Nanobody substitutions at the surface of a DUF4325 protein

A tyrosine on a surface loop was the most distinctive residue of this site on the target, a bacterial DUF4325 domain-containing protein. The site also included a glycine-rich loop, a leucine and some acidic side chains. The binder was a nanobody (VHH).

Target sequence: MEISILENFSEYPGLRHCKISDKSGEEFYHSVLNEKFYEVFSNDEKLIVDLDNTGGYASSFLDEAFGNLVFDFTLEKVKNKIEIISTQEPHWKDMILDKTFKEWENRRLQKVNPVVTLTHKPWYRLVENNLIKDVWESPVVV

Starting nanobody: QVQLVESGGGLVQAEGSLRLSCLVSGDIFTFESAGWYRQAPGKQREFVARITDGGSTFYADSVRGRFTISKDNSKKTLYLQMGSLQPEDTAVYYCRLLSDNDYWGQGTQVTVSS

Co-folded model of the target and the binder:
């Protein structure tokens, strides 16, 4: 399965959180990425996410979106199922795979929950090998 | 506080040229992406061109070869050199500076007459 930020989300992605930016990484995760990853989780298919052809990214956008993916599904399940296309700016792929994944796996193991800044529809999280759809975090004042 | 001020818009005949400038006032002229977007009446805002802090440039297919983005770090200014202008280039042009914040200018009108 292939999705792109350009076609499935925005031509001009914003910052980390919904409260500080339109088209945020938080919005992308909760409106697109979580459900798309769930759709490939139980099969042999990979999720390909194409970053090319947008107006560019803040690093915080990508960190929030792909960090939450690792938090909800674990690094072990994510690293073999996701592929990042970033041919225009290859350093985004490197940052996601080498920095974001590592930092958010540690965050998951330390039980430091993700921050949400708006209410979202229920989303999937892997709990004791079961995918559960729930509202896992309540909005904070930021 | 950072503000982006566009200038250089106006009325030009088809096949003409304009140079847009975007002055960045305030303490910040570092970014992961800086660039130009445009919005024609009744249409969605669309990407035109962007430049990274390291100087790499990217263009929408509709403007490639006709437009050139550049920056002058000492003047804290982004430029868009627009050549071979066509009526379909008529829009409000916005500059954007994206980093730890997402800054947009107020826009400058470009009108290309046939």
């Amino acid at each position: 399965m292939e999705i792109s930020i350009l076609e499935n989300f925005s031509e001009y992605p914003g910052l980390r959180h919904c409260k500080i930016s339109d088209k945020s990484g938080e919005e992308f995760y909760h409106s697109v990425l979580n459900e798309k990853f769930y759709e490939v989780f139980s099969n042999d298919e990979k999720l390909i996410v194409d970053l090319d052809n947008t107006g560019g990214y803040a690093s915080s956008f990508l960190d929030e979106a792909f960090g939450n993916l690792v938090f909800d599904f674990t690094l072990e399940k994510v690293k073999n199922k996701i592929e990042i296309i970033s041919t225009q700016e290859p350093h985004w792929k490197d940052m996601i795979l080498d920095k974001t994944f590592k930092e958010w796996e540690n965050r998951r193991l330390q039980k430091v929950n993700p921050v949400v800044t708006l209410t979202h529809k229920p989303w999937y999280r892997l709990v004791e090998n079961n995918l559960i759809k729930d509202v896992w975090e309540s909005p904070v004042v930021v | 506080q950072v503000q982006l001020v566009e200038s250089g818009g106006g009325l030009v005949q088809a096949e003409g040229s304009l140079r847009l400038s975007c002055l960045v006032s305030g303490d910040i002229f570092t970014f992961e992406s800086a660039g130009w977007y445009r919005q024609a009446p009744g249409k969605q805002r669309e990407f035109v061109a962007r430049i990274t802090d390291g100087g790499s440039t990217f263009y929408a297919d509709s403007v490639r070869g006709r437009f050139t983005i550049s920056k002058d770090n000492s003047k804290k200014t982004l430029y868009l050199q627009m050549g071979s202008l066509q009526p379909e280039d008529t829009a409000v042009y916005y500059c954007r500076l994206l980093s730890d914040n997402d800054y947009w200018g107020q826009g400058t009108q470009v009108t290309v007459s046939s």

Every structure and outcome here reflects a computer model's reading of the interface, and none was measured in a lab. Numbering is sequential along each chain and follows no antibody scheme. Each mutant was made from the running best, initially the starting nanobody, and compared with it.

1. Leu98→Val and Asp102→Val, both in the binder's CDR3, were predicted to weaken binding greatly. Leu98 had rested against target Tyr57 and Ala58, and Asp102 against target Leu15. The mutant could not be placed reliably on the target. Valine may have been too short at 98, or a poor replacement for the charge at 102.

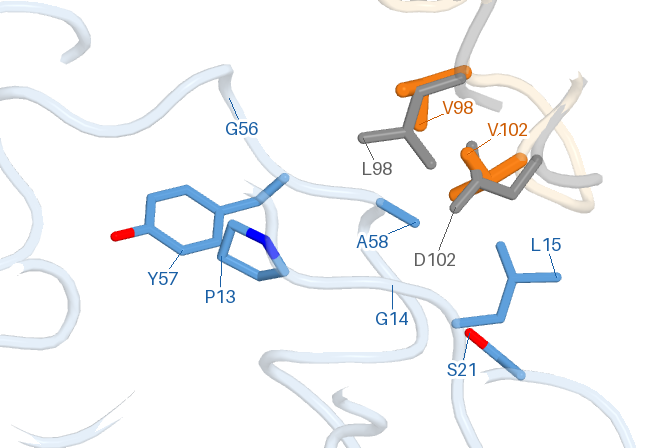
Leu98→Val and Asp102→Val are overlaid on the earlier pose, with old side chains gray, new ones orange, and target residues including Leu15, Tyr57 and Ala58 blue. Here and below, any dashes link polar atoms that lie close in one sampled model; only those that persist from model to model count as bonds in the text.

2. Thr52→Asn in CDR2, with Arg96→Trp and Asn101→Trp in CDR3, was predicted to be very damaging. Arg96 had lain against target Tyr12 and hydrogen-bonded to the backbone of target Pro13, while the other two only grazed the target. No dependable binding mode emerged, perhaps because a rigid indole could not reproduce arginine's reach to the backbone.

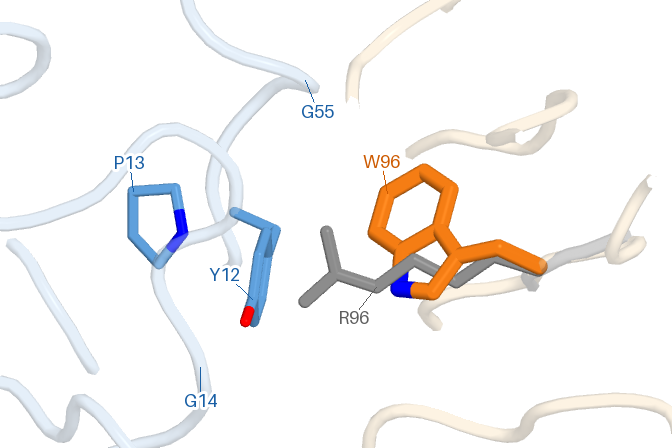
Arg96→Trp is overlaid on the earlier pose beside target Tyr12 and Pro13.

3. The CDR3 pair Arg96→Met and Asp100→Met was predicted to weaken binding sharply. Methionine is long and flexible, but its side chain cannot donate the hydrogen bond that Arg96 gave to target Pro13. Asp100 had only brushed target Leu15. The mutant's placement was uncertain, so the missing donor remained just a plausible cause.

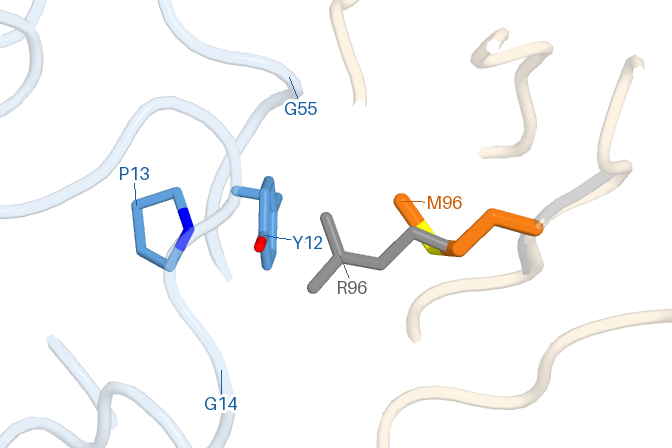
Arg96→Met is superimposed on the earlier pose near target Tyr12, Pro13 and Gly14.

4. Ser33→Leu in CDR1 and Leu98→Ser were predicted to be highly damaging together. The first removed a hydroxyl bonded to the backbone of target Gly55, and the second removed a nonpolar side chain from target Tyr57 and Ala58. Either loss could explain why the modelled complex was poorly defined.

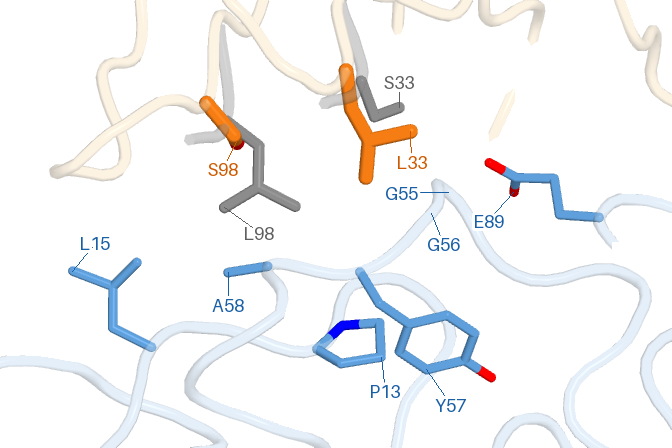
Ser33→Leu and Leu98→Ser are laid onto the earlier pose by target Gly55, Tyr57 and Ala58.

5. Combining Glu32→Ile in CDR1 with Thr52→Val was predicted to weaken binding severely. Glu32 had leaned on target Trp92, and Thr52 had lightly touched target Glu89. Both substitutions replaced polar groups with branched hydrocarbon, but without a trustworthy arrangement of the mutant, the contacts offered no clear explanation.

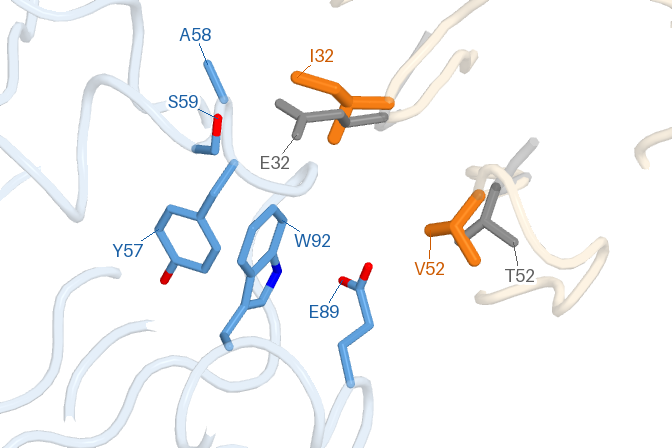
Glu32→Ile and Thr52→Val are overlaid on the earlier pose near target Glu89 and Trp92.

6. Thr52→Ser, Leu98→His and Asn101→Thr were predicted to be very damaging. Of the original residues, only Leu98 had made substantial contact, with target Tyr57 and Ala58. A polar imidazole may have suited that patch less well than leucine, although the mutant's position was too uncertain to tell.

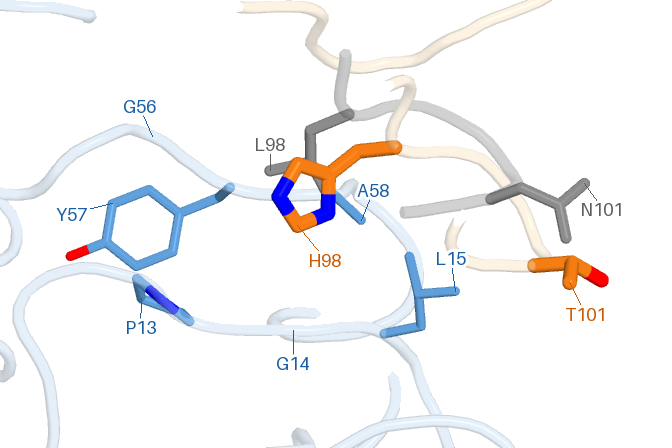
Leu98→His and Asn101→Thr are shown with target Leu15, Tyr57 and Ala58.

7. Arg50→Ser in CDR2, paired with Arg96→Lys, was predicted to weaken binding greatly. Arg50 had covered target Gly55 and Gly56, bonded to the Thr54 backbone and formed a salt bridge with Glu89. Serine could hardly span these, while lysine kept the charge at 96 but lacked arginine's flat, hydrogen-bonding tip. No reliable complex resulted, and the two effects could not be separated.

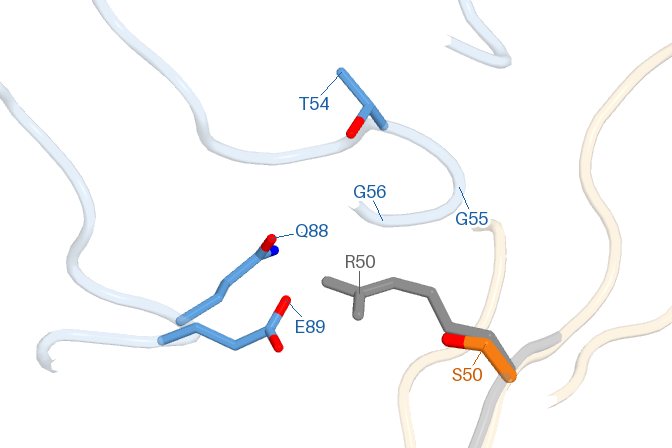
Arg50→Ser is superimposed on the earlier pose beside target Thr54, Gly55 and Glu89.

8. A mutant carrying Phe58→Glu in CDR2 and Leu98→Thr was predicted to bind far more weakly. Binder Phe58 had contacted target Gln88, and Leu98 target Tyr57 and Ala58. Both substitutions reduced nonpolar surface, which may be why the nanobody had no convincing docked position.

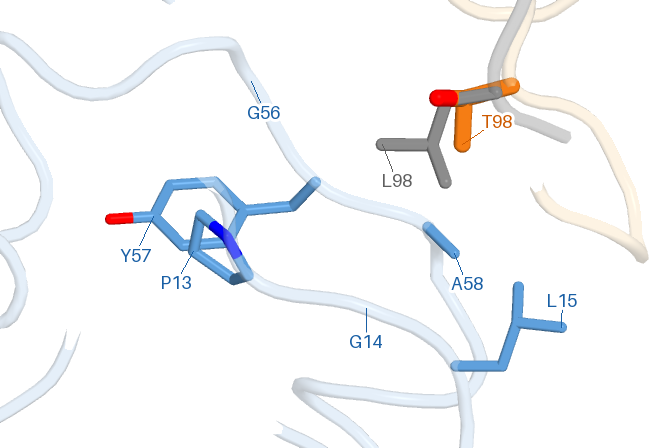
Leu98→Thr is laid onto the earlier pose near target Tyr57 and Ala58.

9. Asp100→Leu and Asn101→Val were predicted to be strongly damaging. Both original residues had only skimmed target Leu15, so their contacts did not explain the result, and the mutant's orientation was unresolved. Aspartate and asparagine often support tight turns, so the shape of CDR3 may have suffered. The starting nanobody was still the running best.

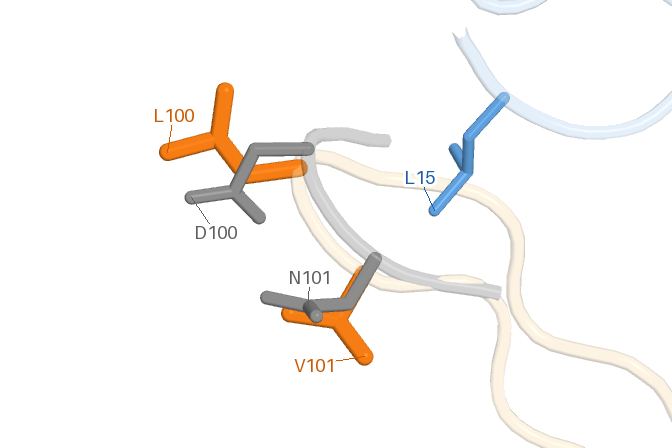
Asp100→Leu and Asn101→Val are shown beside target Leu15.

10. Ser33→Arg with Phe58→Leu was predicted to strengthen binding, and this mutant became the running best. In place of serine's bond to target Gly55, Arg33 lay along target Gly56 and Tyr57, hydrogen-bonded to the Tyr57 backbone and formed a salt bridge with Glu89. Leu58 kept the contact with target Gln88. Elsewhere, binder Arg50 lost its hold on target Thr54 through Gly56, binder Phe47 gained contact with Thr54, and binder Arg96 added a bond to the backbone of target Tyr12. Binder Glu46 also came near the like-charged target Glu11. Arginine's length and charge plausibly suited position 33, though it was not tested alone.

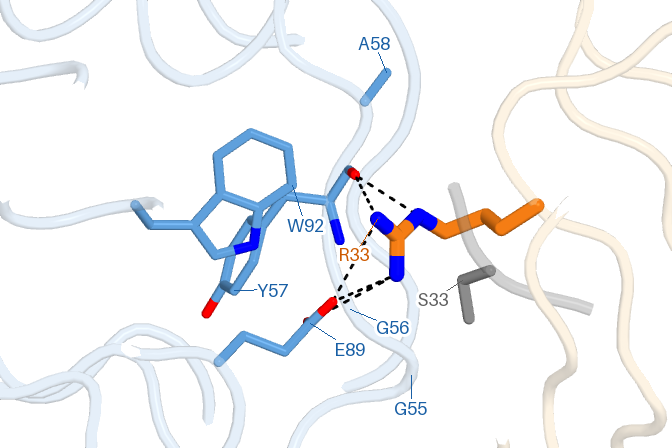
Ser33→Arg is shown with target Gly55, Gly56, Tyr57 and Glu89.

11. Arg50→Thr and Leu58→Gly were predicted to be highly advantageous, and both were carried forward. Position 50 exchanged its salt bridge with target Glu89 for a hydrogen bond to the backbone of target Gly55. Gly58 gave up the contact with target Gln88 and made no lasting replacement. With Arg33 already paired to Glu89, a second arginine may have been redundant or crowded. Mutant 7 had also shortened position 50, but it lacked Arg33 and altered Arg96.

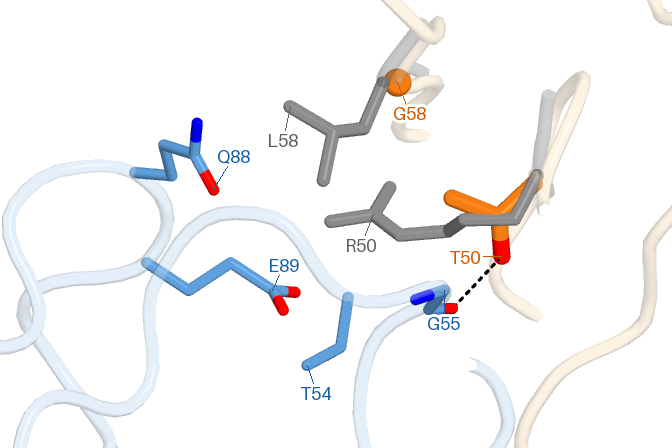
Arg50→Thr and Leu58→Gly are shown with target Gly55, Gln88 and Glu89.

12. Glu32→Asp and Arg33→Asn, with Asp53→Tyr in CDR2, were predicted to weaken binding severely. In the running best, Glu32 sat against target Ala58 and Ser59, bonding to the latter's side chain and backbone, while Arg33 reached target Tyr57 and Glu89. Asp53 had no persistent contact. The mutant could not be positioned with confidence, possibly because the shorter CDR1 side chains no longer reached their partners.

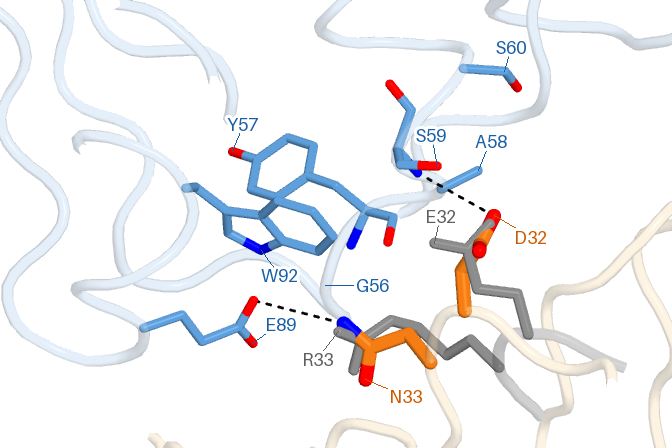
Glu32→Asp and Arg33→Asn are shown near target Tyr57, Ser59 and Glu89.

13. Together, Arg96→Asp and Asp102→Phe were predicted to be very damaging. Arg96 had bonded to the backbone of target Tyr12 and Pro13, a role ill suited to a short, negative side chain. Asp102 had touched target Leu15 and hydrogen-bonded to target Ser21, a bond that a phenyl ring could not keep. Either loss might account for the mutant's ill-defined placement.

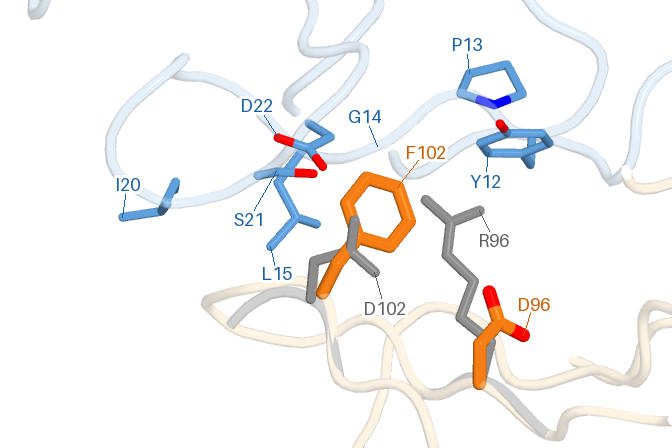
Arg96→Asp and Asp102→Phe are overlaid on the earlier pose by target Tyr12, Pro13, Leu15 and Ser21.

14. Gly54→Ser and Gly58→Leu in CDR2, with Asn101→Gln, were predicted to strengthen binding, giving a new running best. The restored Leu58 now rested against target Glu89. Ser54, like the glycine before it, made no sustained contact, and position 101 still only grazed target Leu15 and Ile20. Binder Thr50 gained packing against target Gly55 as binder Tyr37 lost it. Leucine's added surface was a plausible contributor, which suggested that the gain in mutant 11 owed more to Thr50 than to Gly58.

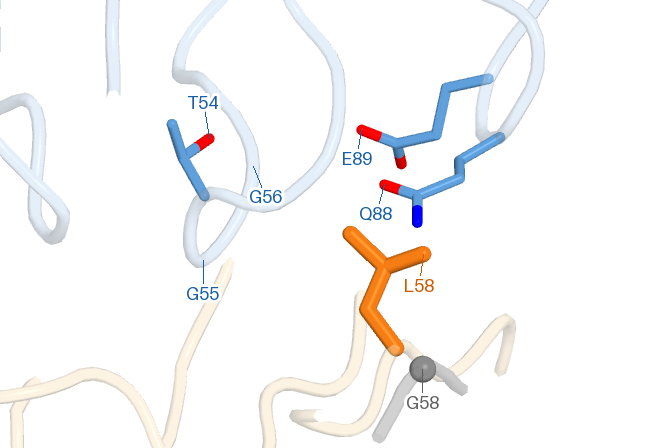
Gly58→Leu is shown beside target Gln88 and Glu89.

15. Arg33→Met, Arg96→Ile and Gln101→Met were predicted to weaken binding greatly. Met33 lay along target Gly55 through Tyr57 but lacked the backbone bond and the salt bridge to target Glu89. Ile96 no longer engaged target Tyr12 or Pro13. Met101 contacted target Ile20, and binder Glu32 and Asp102 gained bonds to target Ser60 and Ile20 while losing packing against Ser59 and Leu15, respectively. The new contacts apparently could not make up for the arginines' polar interactions.

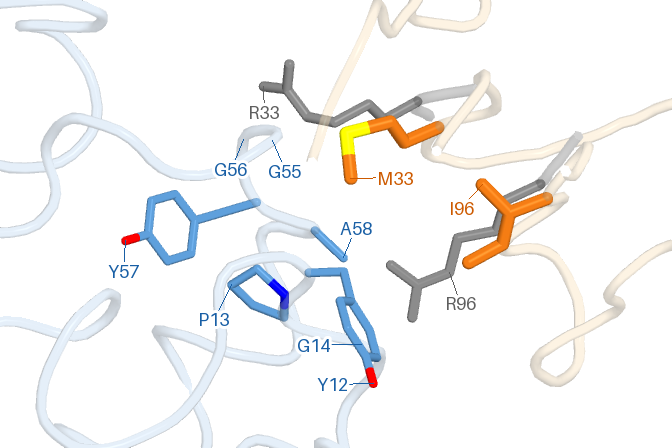
Arg33→Met and Arg96→Ile are shown with target Tyr12, Pro13, Gly56 and Tyr57.

The best design overall was mutant 14, which was predicted to bind far more strongly than the start. It carried Ser33→Arg, Arg50→Thr, Gly54→Ser, Phe58→Leu and Asn101→Gln, and its interface was modelled with confidence.

Final nanobody: QVQLVESGGGLVQAEGSLRLSCLVSGDIFTFERAGWYRQAPGKQREFVATITDSGSTLYADSVRGRFTISKDNSKKTLYLQMGSLQPEDTAVYYCRLLSDQDYWGQGTQVTVSS

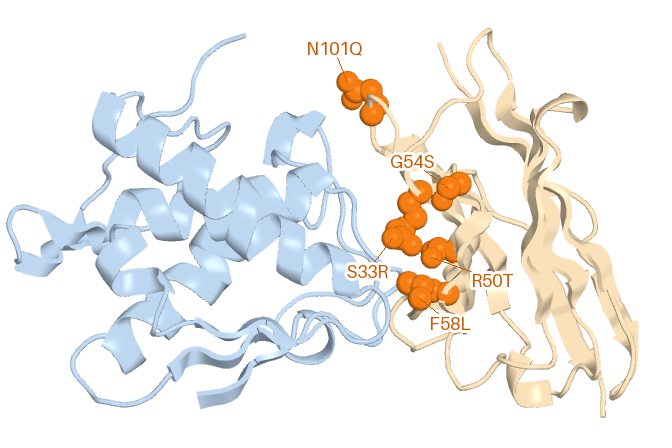
The whole final complex is shown with the target pale blue, the binder pale orange, and side chains that differ from the start as orange spheres.

The predictions favored a binder that hydrogen-bonded to the backbone of the target's loops while surrounding target Tyr12. Framework residues Tyr37, Arg45 and Trp104 joined Arg96 around that tyrosine, and framework Phe47 covered target Thr54 and Gly55, although the framework was never varied. Arginine was preferred at binder position 96 for the Tyr12 and Pro13 backbone, and at 33 for the Tyr57 backbone and Glu89. With Arg33 present, the favored design had a small hydroxyl side chain at 50, facing target Gly55, and leucine at 58. It also kept glutamate at 32 for target Ser59, leucine at 98 against target Gly14 and Leu15, and aspartate at 102 for target Ser21.

The predictions disfavored every mutant that replaced binder Arg96, Leu98, Glu32, Asp102 or the acquired Arg33, as well as the one that made both 100 and 101 hydrophobic. Because substitutions always came in groups, these preferences were inferences about individual positions. The clearest thing to avoid was trading a well-placed hydrogen bond or salt bridge for nonpolar bulk.